Designing an antibody Fv against a Sanguibacter PTS EIIB type-1 domain-containing protein

Target: MGVDESVSVSEDAGVGVGESEGVTSIAAAVEVLSAVGGAANVVRLTRCWSRLRFVLADPACADLEILGRLRTVAVVVFQGGELQVALSQGLVEVFEALRLQLTSSAGD

Starting heavy chain (HC) and light chain (LC), each numbered sequentially: VH: EVQLVESGGGLVQPKGSLKLSCAASGFTFSLYSMNWVRQAPGKGLEWVARILAELFGGVTYYADSVKDRFTISRDDSQSMLYLQMNNLKTEDTAMYYCVRNPFKYWGQGTSVTVSS VL: DIQMTQSPASLSASVGETVTITCRASGNVRGLLAWFQQKQGKSPQLLVYNANILADGVPSRFSGSGSGTQYSLKINSLQPEDFGSYYCQHRRNDPYTFGGGTKLEIK

The two are predicted to dock like this:
């Protein structure tokens, strides 16, 4: 699934380009993806401001208890048919890690 | 420890009514969608009804076979799931299971027999 | 509604054999497919979800595979405790329907 483009992508030169921050974003992405029901449950992922916006095949498969307890997650809401997950920090890095998991883990 | 305990089953005559209960513990009930699944004696599993978590509006869904006769409901303050069964038919005879979405945790079931 | 056609309806096999149970969906379920085991007199237990992910505590001799409309559960090196009934279930949309079941009997 391609990236929807209502989102402004900014490059903050030098900020967070370290590979240790990439590892942290990968770990956060794994945790978030599991809590929303896994890659098979994600129909579309977009982002806006500080929020990941998930269209899920079945919202009931999301583990809201786990999702709300993740350190990187500030707010969880369901609005407009979307499960929206506000991150306290690192939105772009987590979004890209999620996007890679959603596209590359399919394999072929 | 997640526990789901059903009660309220029994013997009832056709066209009668029965209300099943499921007491939940070991998790934050209001954050989970819940299901009823039934199994007639010697038969396979049949999904009956689902009620979504409060965050998703508590929307309810029913199998066609029970639509307009059964009502699923929940009381999040008491961590209870219910199934009101009206106008019962002999084909409603089954073991009824309380199931937390997405179907990892099942209760032990409560037996309903609809017989004249 | 998406209907699940499960085969075979019954199966006899010896301890140590490998068996495969299949489910065909009447529409694309996008890998939103689960497998359950039910031993006589007990509640069903989740074995596999999202087509190929083992639930916690499930022995590695179980595996799931498939995509689209066709899915399989494979049991390697069959053990005496594996006999019972097996059900697939899709979760693409409401209603969540189960296959008709496969009764696995040990010879």
């Amino acid at each position: 699934m391609g990236v929807d483009e209502s989102v402004s992508v900014s490059e903050d030169a030098g900020v967070g380009v370290g590979e240790s921050e990439g590892v942290t974003s990968i770990a956060a992405a794994v945790e978030v993806l599991s809590a929303v029901g896994g890659a098979a449950n994600v129909v579309r992922l977009t982002r806006c401001w500080s929020r990941l916006r998930f269209v899920l095949a079945d919202p009931a498969c999301a583990d809201l208890e786990i999702l709300g307890r993740l350190r990187t997650v500030a707010v969880v809401v369901f609005q407009g048919g979307e499960l929206q997950v506000a991150l306290s920090q690192g939105l772009v890095e987590v979004f890209e890690a999620l996007r890679l998991q959603l596209t590359s883990s399919a394999g072929d | 420890e997640v526990q789901l305990v059903e009660s309220g089953g029994g013997l009832v005559q056709p066209k009668g009514s029965l209300k099943l209960s499921c007491a939940a513990s070991g998790f934050t009930f209001s954050l989970y969608s819940m299901n009823w699944v039934r199994q007639a004696p010697g038969k396979g599993l049949e999904w009956v009804a689902r009620i979504l978590a409060e965050l998703f509006g508590g929307v309810t869904y029913y199998a066609d076979s029970v639509k307009d006769r059964f009502t699923i409901s929940r009381d999040d303050s008491q961590s209870m799931l219910y199934l009101q069964m009206n106008n019962l038919k002999t084909e409603d005879t089954a073991m009824y299971y309380c199931v937390r979405n997405p179907f990892k945790y099942w209760g032990q079931g409560t037996s309903v027999t609809v017989s004249s | 509604d998406i209907q699940m056609t499960q085969s075979p309806a019954s199966l006899s096999a010896s301890v140590g054999e490998t068996v495969t149970i299949t489910c065909r969906a009447s529409g694309n379920v996008r890998g939103l497919l689960a497998w359950f085991q039910q031993k006589q007199g007990k509640s069903p237990q989740l074995l596999v979800y999202n087509a190929n992910i083992l639930a916690d505590g499930v022995p590695s001799r179980f595996s799931g595979s498939g995509s689209g409309t066709q899915y399989s559960l494979k049991i390697n090196s069959l053990q005496p405790e594996d006999f019972g009934s097996y059900y697939c279930q899709h979760r693409r949309n409401d209603p969540y329907t189960f296959g008709g079941g496969t009764k696995l009997e040990i010879k």

Every structure and every effect on binding here is a model's prediction, with nothing measured at the bench.

What happens if we make HC L55F and LC G31K? The leucine, in CDR-H2, rests against target L64 and F78, while the glycine, in CDR-L1, only grazes target A40. The pair ranks far higher and becomes the incumbent, the design on which the next trial builds. HC F55 keeps both contacts and adds target V76, V77 and L83, whereas LC K31 merely brushes the surface. Fuller coverage of this hydrophobic patch is a plausible reason, though neither mutation is tested alone.

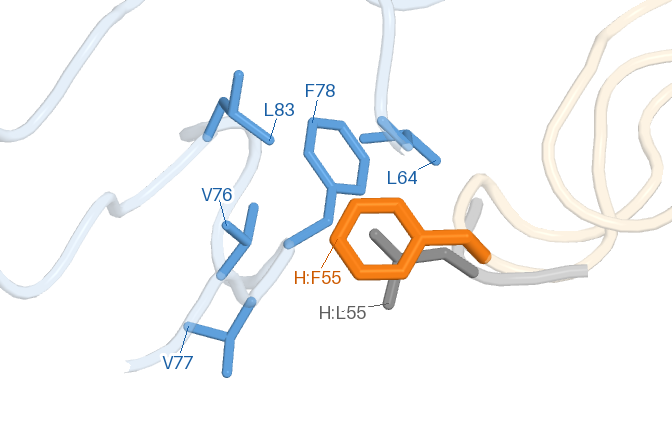
HC L55F beside target L64, V76, V77, F78 and L83, with the old side chain gray, the new one orange and target residues blue. The close-ups each come from a single predicted structure, whose polar contacts are dashed; the discussion ignores those that don't recur across predictions.

How does CDR-H2 respond to HC R50K with HC F56Q? The arginine forms a salt bridge with target D58, and the phenylalanine covers target P59, A60, L64 and F78. This variant ranks far lower, and the model cannot place it reliably. Lysine keeps the charge but has less reach, and polar glutamine probably suits the nonpolar surface poorly.

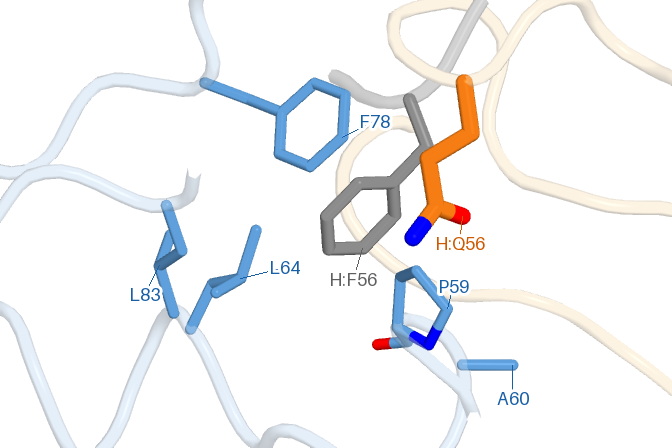
HC F56Q beside target P59, A60, L64 and F78.

Suppose that same ring becomes leucine, HC F56L, while LC Y96A replaces the CDR-L3 tyrosine that hydrogen-bonds to target D58? The change is computed to be unfavorable. The bond disappears, HC L56 misses target L64, and neighboring HC F55 loses target V76, V77 and L83. The ring at HC 56 may help seat its neighbor.

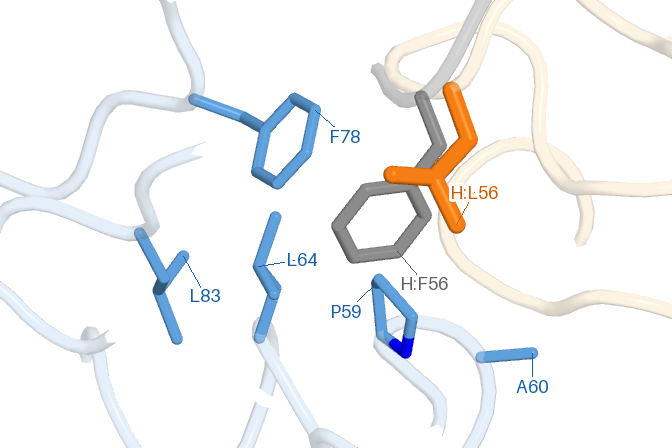
HC F56L beside target P59, A60, L64 and F78.

What about HC N101R in CDR-H3 with LC R30N in CDR-L1? Both original residues hydrogen-bond to the target backbone, the asparagine at A60 and the arginine at A40 and V42. By the model, binding becomes far less likely, and no dependable structure emerges. Arginine may be too bulky at HC 101, and asparagine too short at LC 30.

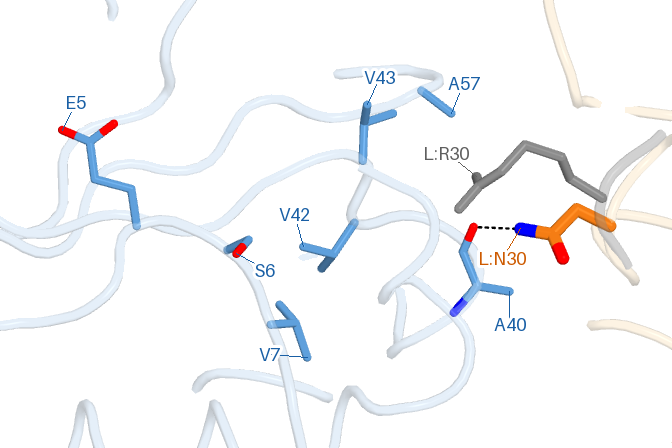
LC R30N beside target A40, V42, V43 and A57.

Where would you rank HC L31W with LC Y96L? The CDR-H1 leucine lies against target L64 and E65, and the tyrosine bonds to target D58. The ranking is about level, so the incumbent stays. Tryptophan touches the same residues as before, while LC L96 makes no lasting contact. Either the bond to target D58 is dispensable here or the tryptophan offsets its loss.

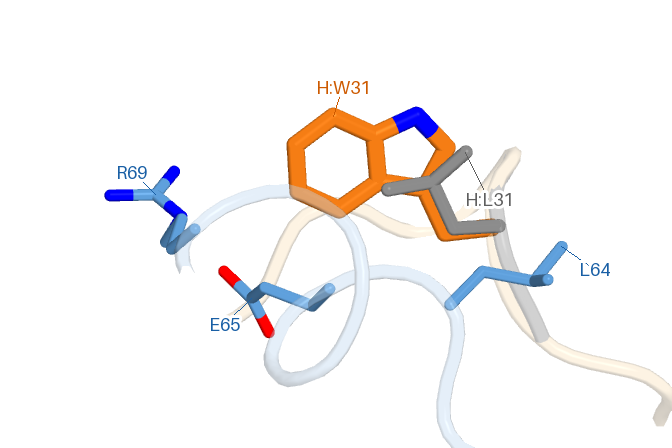
HC L31W beside target L64, E65 and R69.

What follows from HC Y32R and HC N101S? The CDR-H1 tyrosine presses against and hydrogen-bonds to target D63 and E65, and the asparagine bonds to the backbone of target A60. Together the mutations are predicted to stabilize the complex, and both are kept. HC R32 forms a salt bridge with target D63, while HC S101 and HC S33 settle against target A60. A positive charge probably suits this acidic stretch, and the smaller serine may allow a closer fit.

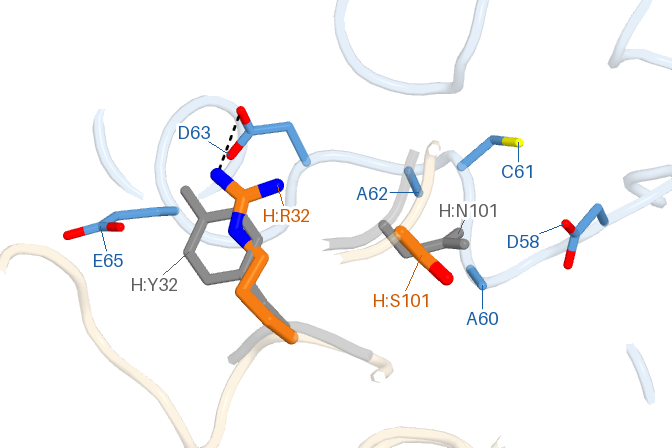
HC Y32R and HC N101S beside target A60, C61, D63 and E65.

How do HC L31F and HC F55Y fare? The leucine now touches target E65, and the phenylalanine covers target L64, V76, V77, F78 and L83. They rank far worse, leaving the binding geometry uncertain. Since HC 31 accepted tryptophan in another pairing, suspicion falls on the tyrosine, whose hydroxyl would be costly to bury among hydrophobic side chains.

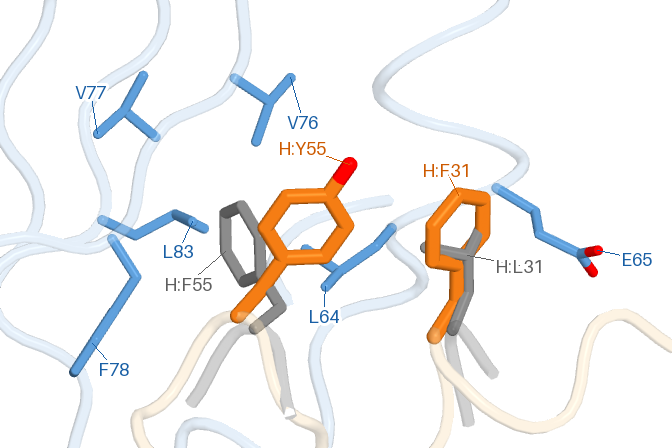
HC F55Y and HC L31F beside target L64, E65, V76, F78 and L83.

And two tyrosines, HC S101Y and LC R30Y? The serine sits against target A60, and the arginine bonds to the backbone of target A40 and V42. This trial is computed to be strongly unfavorable, with no trustworthy structure to inspect. As with the earlier mutations at these positions, crowding at HC 101 or loss of the arginine's bonds could be responsible.

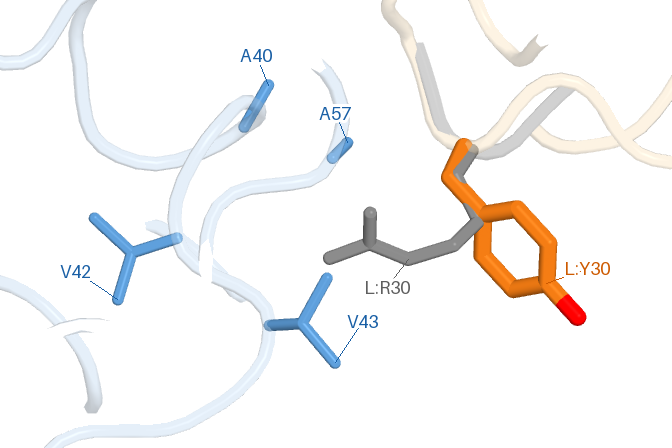
LC R30Y, laid onto the earlier design's pose, beside target A40, V42, V43 and A57.

What if HC F56L is paired with LC R30K? The phenylalanine currently contacts target P59, L64 and F78, and the arginine holds the backbone of target A40 and V42. The result ranks far below the incumbent. Lysine only skims target A40, suggesting that charge cannot replace arginine's hydrogen-bonding geometry. Once again HC L56 misses target L64, and HC F55 loses target V76, V77 and L83.

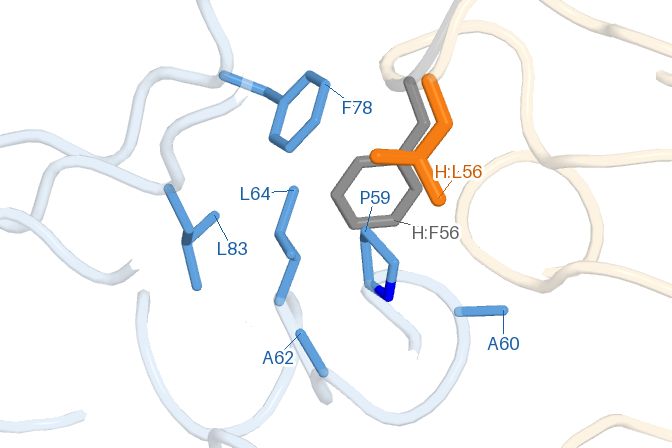
HC F56L beside target P59, A60, L64, F78 and L83.

What do LC N93G and LC Y96Q do in CDR-L3? The asparagine has no persistent target contact, while the tyrosine leans on and hydrogen-bonds to target D58. This pair ranks better and joins the incumbent. Glutamine preserves the bond with less bulk, glycine makes no steady contact, and LC K31 now rests against target D108. The loop may sit more comfortably, but the contacts do not clearly explain the gain.

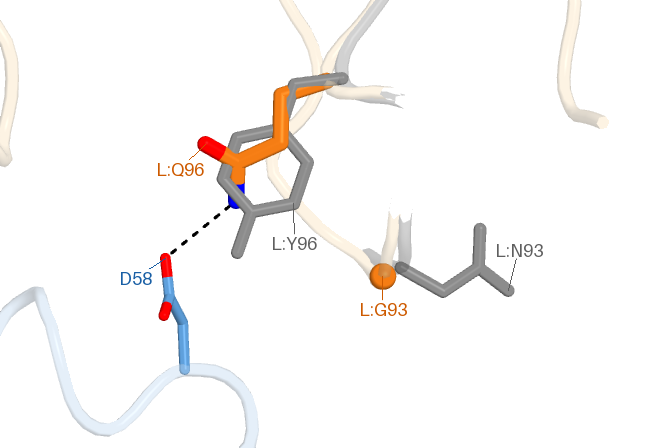
LC Y96Q and LC N93G with target D58.

Which way do HC S33G and LC L32Y move the ranking? The CDR-H1 serine touches target A60, and the CDR-L1 leucine meets target A40 and N41. They are predicted to destabilize the complex greatly. Tyrosine gains a bond to the backbone of target A40 and reaches target A57, but glycine gives up target A60, LC R30 loses both backbone bonds, and LC N50 slips off target A40. The larger ring may win its contacts at its neighbors' expense.

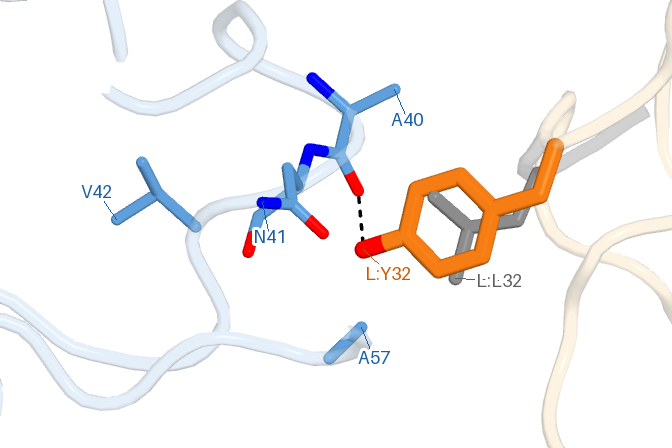
LC L32Y beside target A40, N41, V42 and A57.

What about HC S33T and LC L32I, at those same contacts with target A60, A40 and N41? This variant also ranks far lower. Threonine retains target A60, but isoleucine loses target N41, HC S101 leaves target A60, and LC K31 no longer lies against target D108. Both new side chains branch near the backbone, which may fit poorly in close quarters.

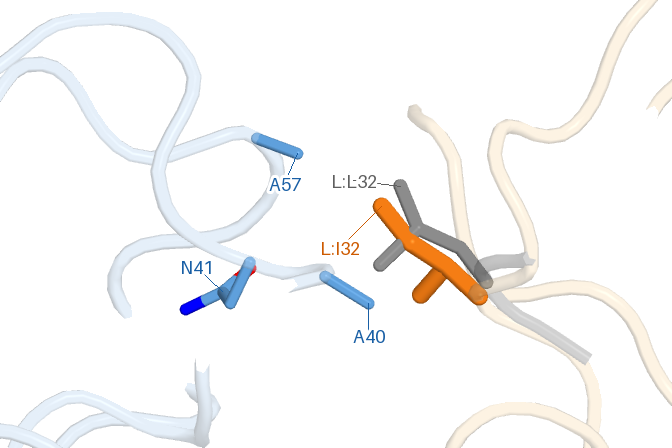
LC L32I beside target A40, N41 and A57.

How would you judge HC T28N with LC N50Y? The CDR-H1 threonine hydrogen-bonds to target E65, while the CDR-L2 asparagine bonds to the backbone of target G37 and touches target A40. The model finds this design less likely to bind. Tyrosine keeps both interactions and adds packing against target G37, but HC N28 loses the bond to target E65. That loss, along with those between HC S101 and target A60 and between LC L32 and target N41, may outweigh the addition.

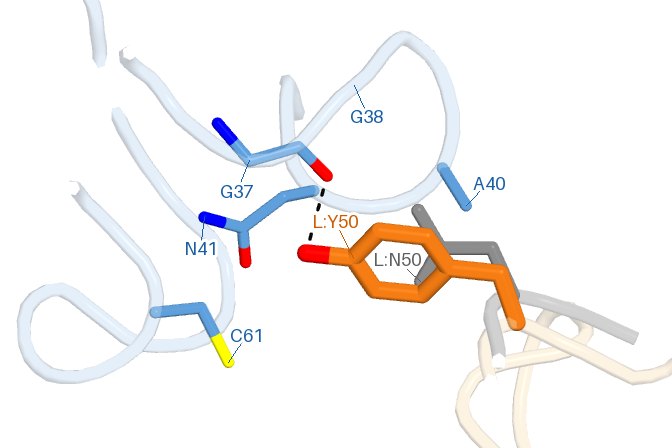
LC N50Y beside target G37, G38, A40 and N41.

What comes of HC F56Y with HC S101P? The phenylalanine lies over target P59, L64 and F78, and the serine against target A60. The pair ranks worse. Those contacts all survive, and tyrosine even adds a bond to the backbone of target P59, so the contacts do not explain the result. Burying a hydroxyl or constraining CDR-H3 with proline might carry a cost.

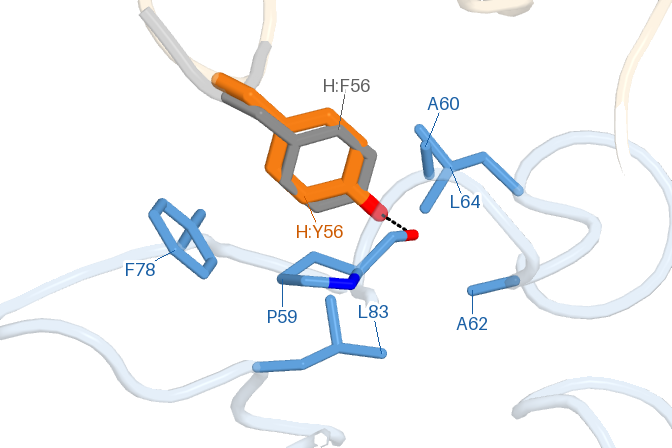
HC F56Y beside target P59, A60, L64 and F78.

Does it matter if we make HC S33A and HC L52Q? The serine nestles against target A60, which the CDR-H2 leucine just brushes. The change is computed to be unfavorable. Both replacements make only glancing contact, while HC S101 and LC K31 lose their packing against target A60 and D108, respectively. The fit around target A60 seems sensitive to small changes.

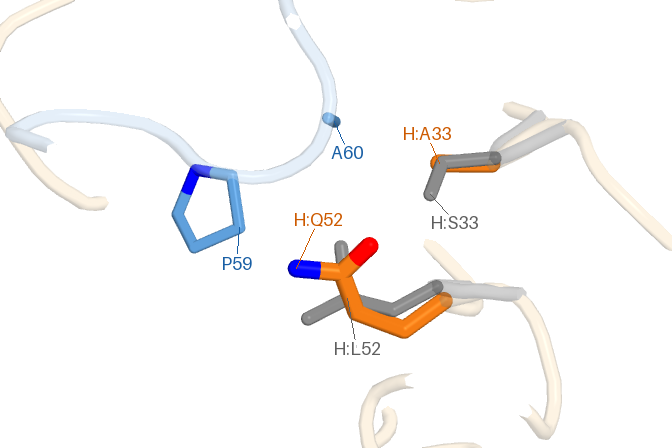
HC L52Q and HC S33A beside target P59 and A60.

Where do HC T28G and HC L52K land? The threonine bonds to target E65, and the leucine lightly touches target A60. They rank far worse than the incumbent. Glycine bonds to target E65 through its own backbone, but lysine only grazes target P59, and both HC S33 and HC S101 lose target A60. A long, charged side chain may unsettle the fit against this nonpolar spot.

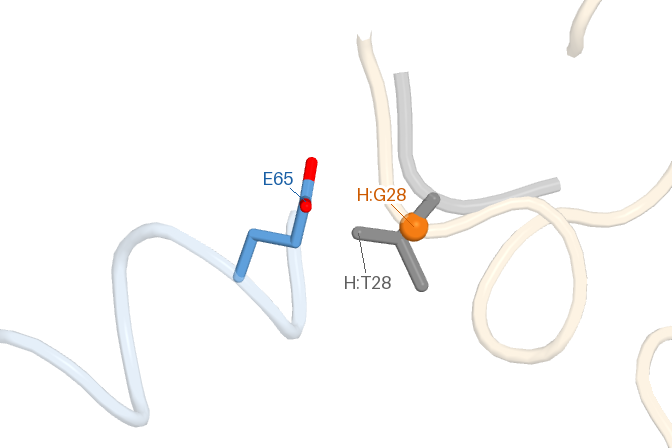
HC T28G beside target E65.

The best design overall carries HC Y32R, HC L55F, HC N101S, LC G31K, LC N93G and LC Y96Q. It ranks far above the start, and its interface is predicted with confidence.

Final design: VH: EVQLVESGGGLVQPKGSLKLSCAASGFTFSLRSMNWVRQAPGKGLEWVARILAEFFGGVTYYADSVKDRFTISRDDSQSMLYLQMNNLKTEDTAMYYCVRSPFKYWGQGTSVTVSS VL: DIQMTQSPASLSASVGETVTITCRASGNVRKLLAWFQQKQGKSPQLLVYNANILADGVPSRFSGSGSGTQYSLKINSLQPEDFGSYYCQHRRGDPQTFGGGTKLEIK

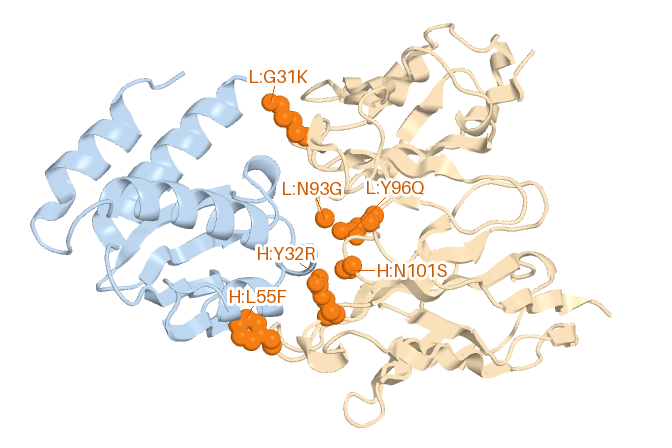
The final complex, with the target pale blue, the binder pale orange and the side chains that differ from the start as orange spheres.

So what does this target want from a binder? Because the mutations come in pairs, each preference is an inference. The predictions favor phenylalanines at HC 55 and HC 56 over the hydrophobic surface around target L64 and F78. They favor charged or polar partners for the target's acids: HC R32 for D63, HC R50 and LC Q96 for D58, and HC T28 for E65. Around target A60 they favor small serines at HC 33 and HC 101, with leucine at HC 52. Near target A40 they favor LC R30 and LC N50 for backbone hydrogen bonds and LC L32 for packing, while LC K31 reaches target D108.

The predictions argue against bulk or proline at HC 101, smaller or more polar replacements for the two phenylalanines, polar side chains at HC 52, and replacing LC R30, LC L32 or HC S33, even conservatively. An added hydrogen bond alone does not ensure better predicted binding, especially when neighboring residues lose their own contacts.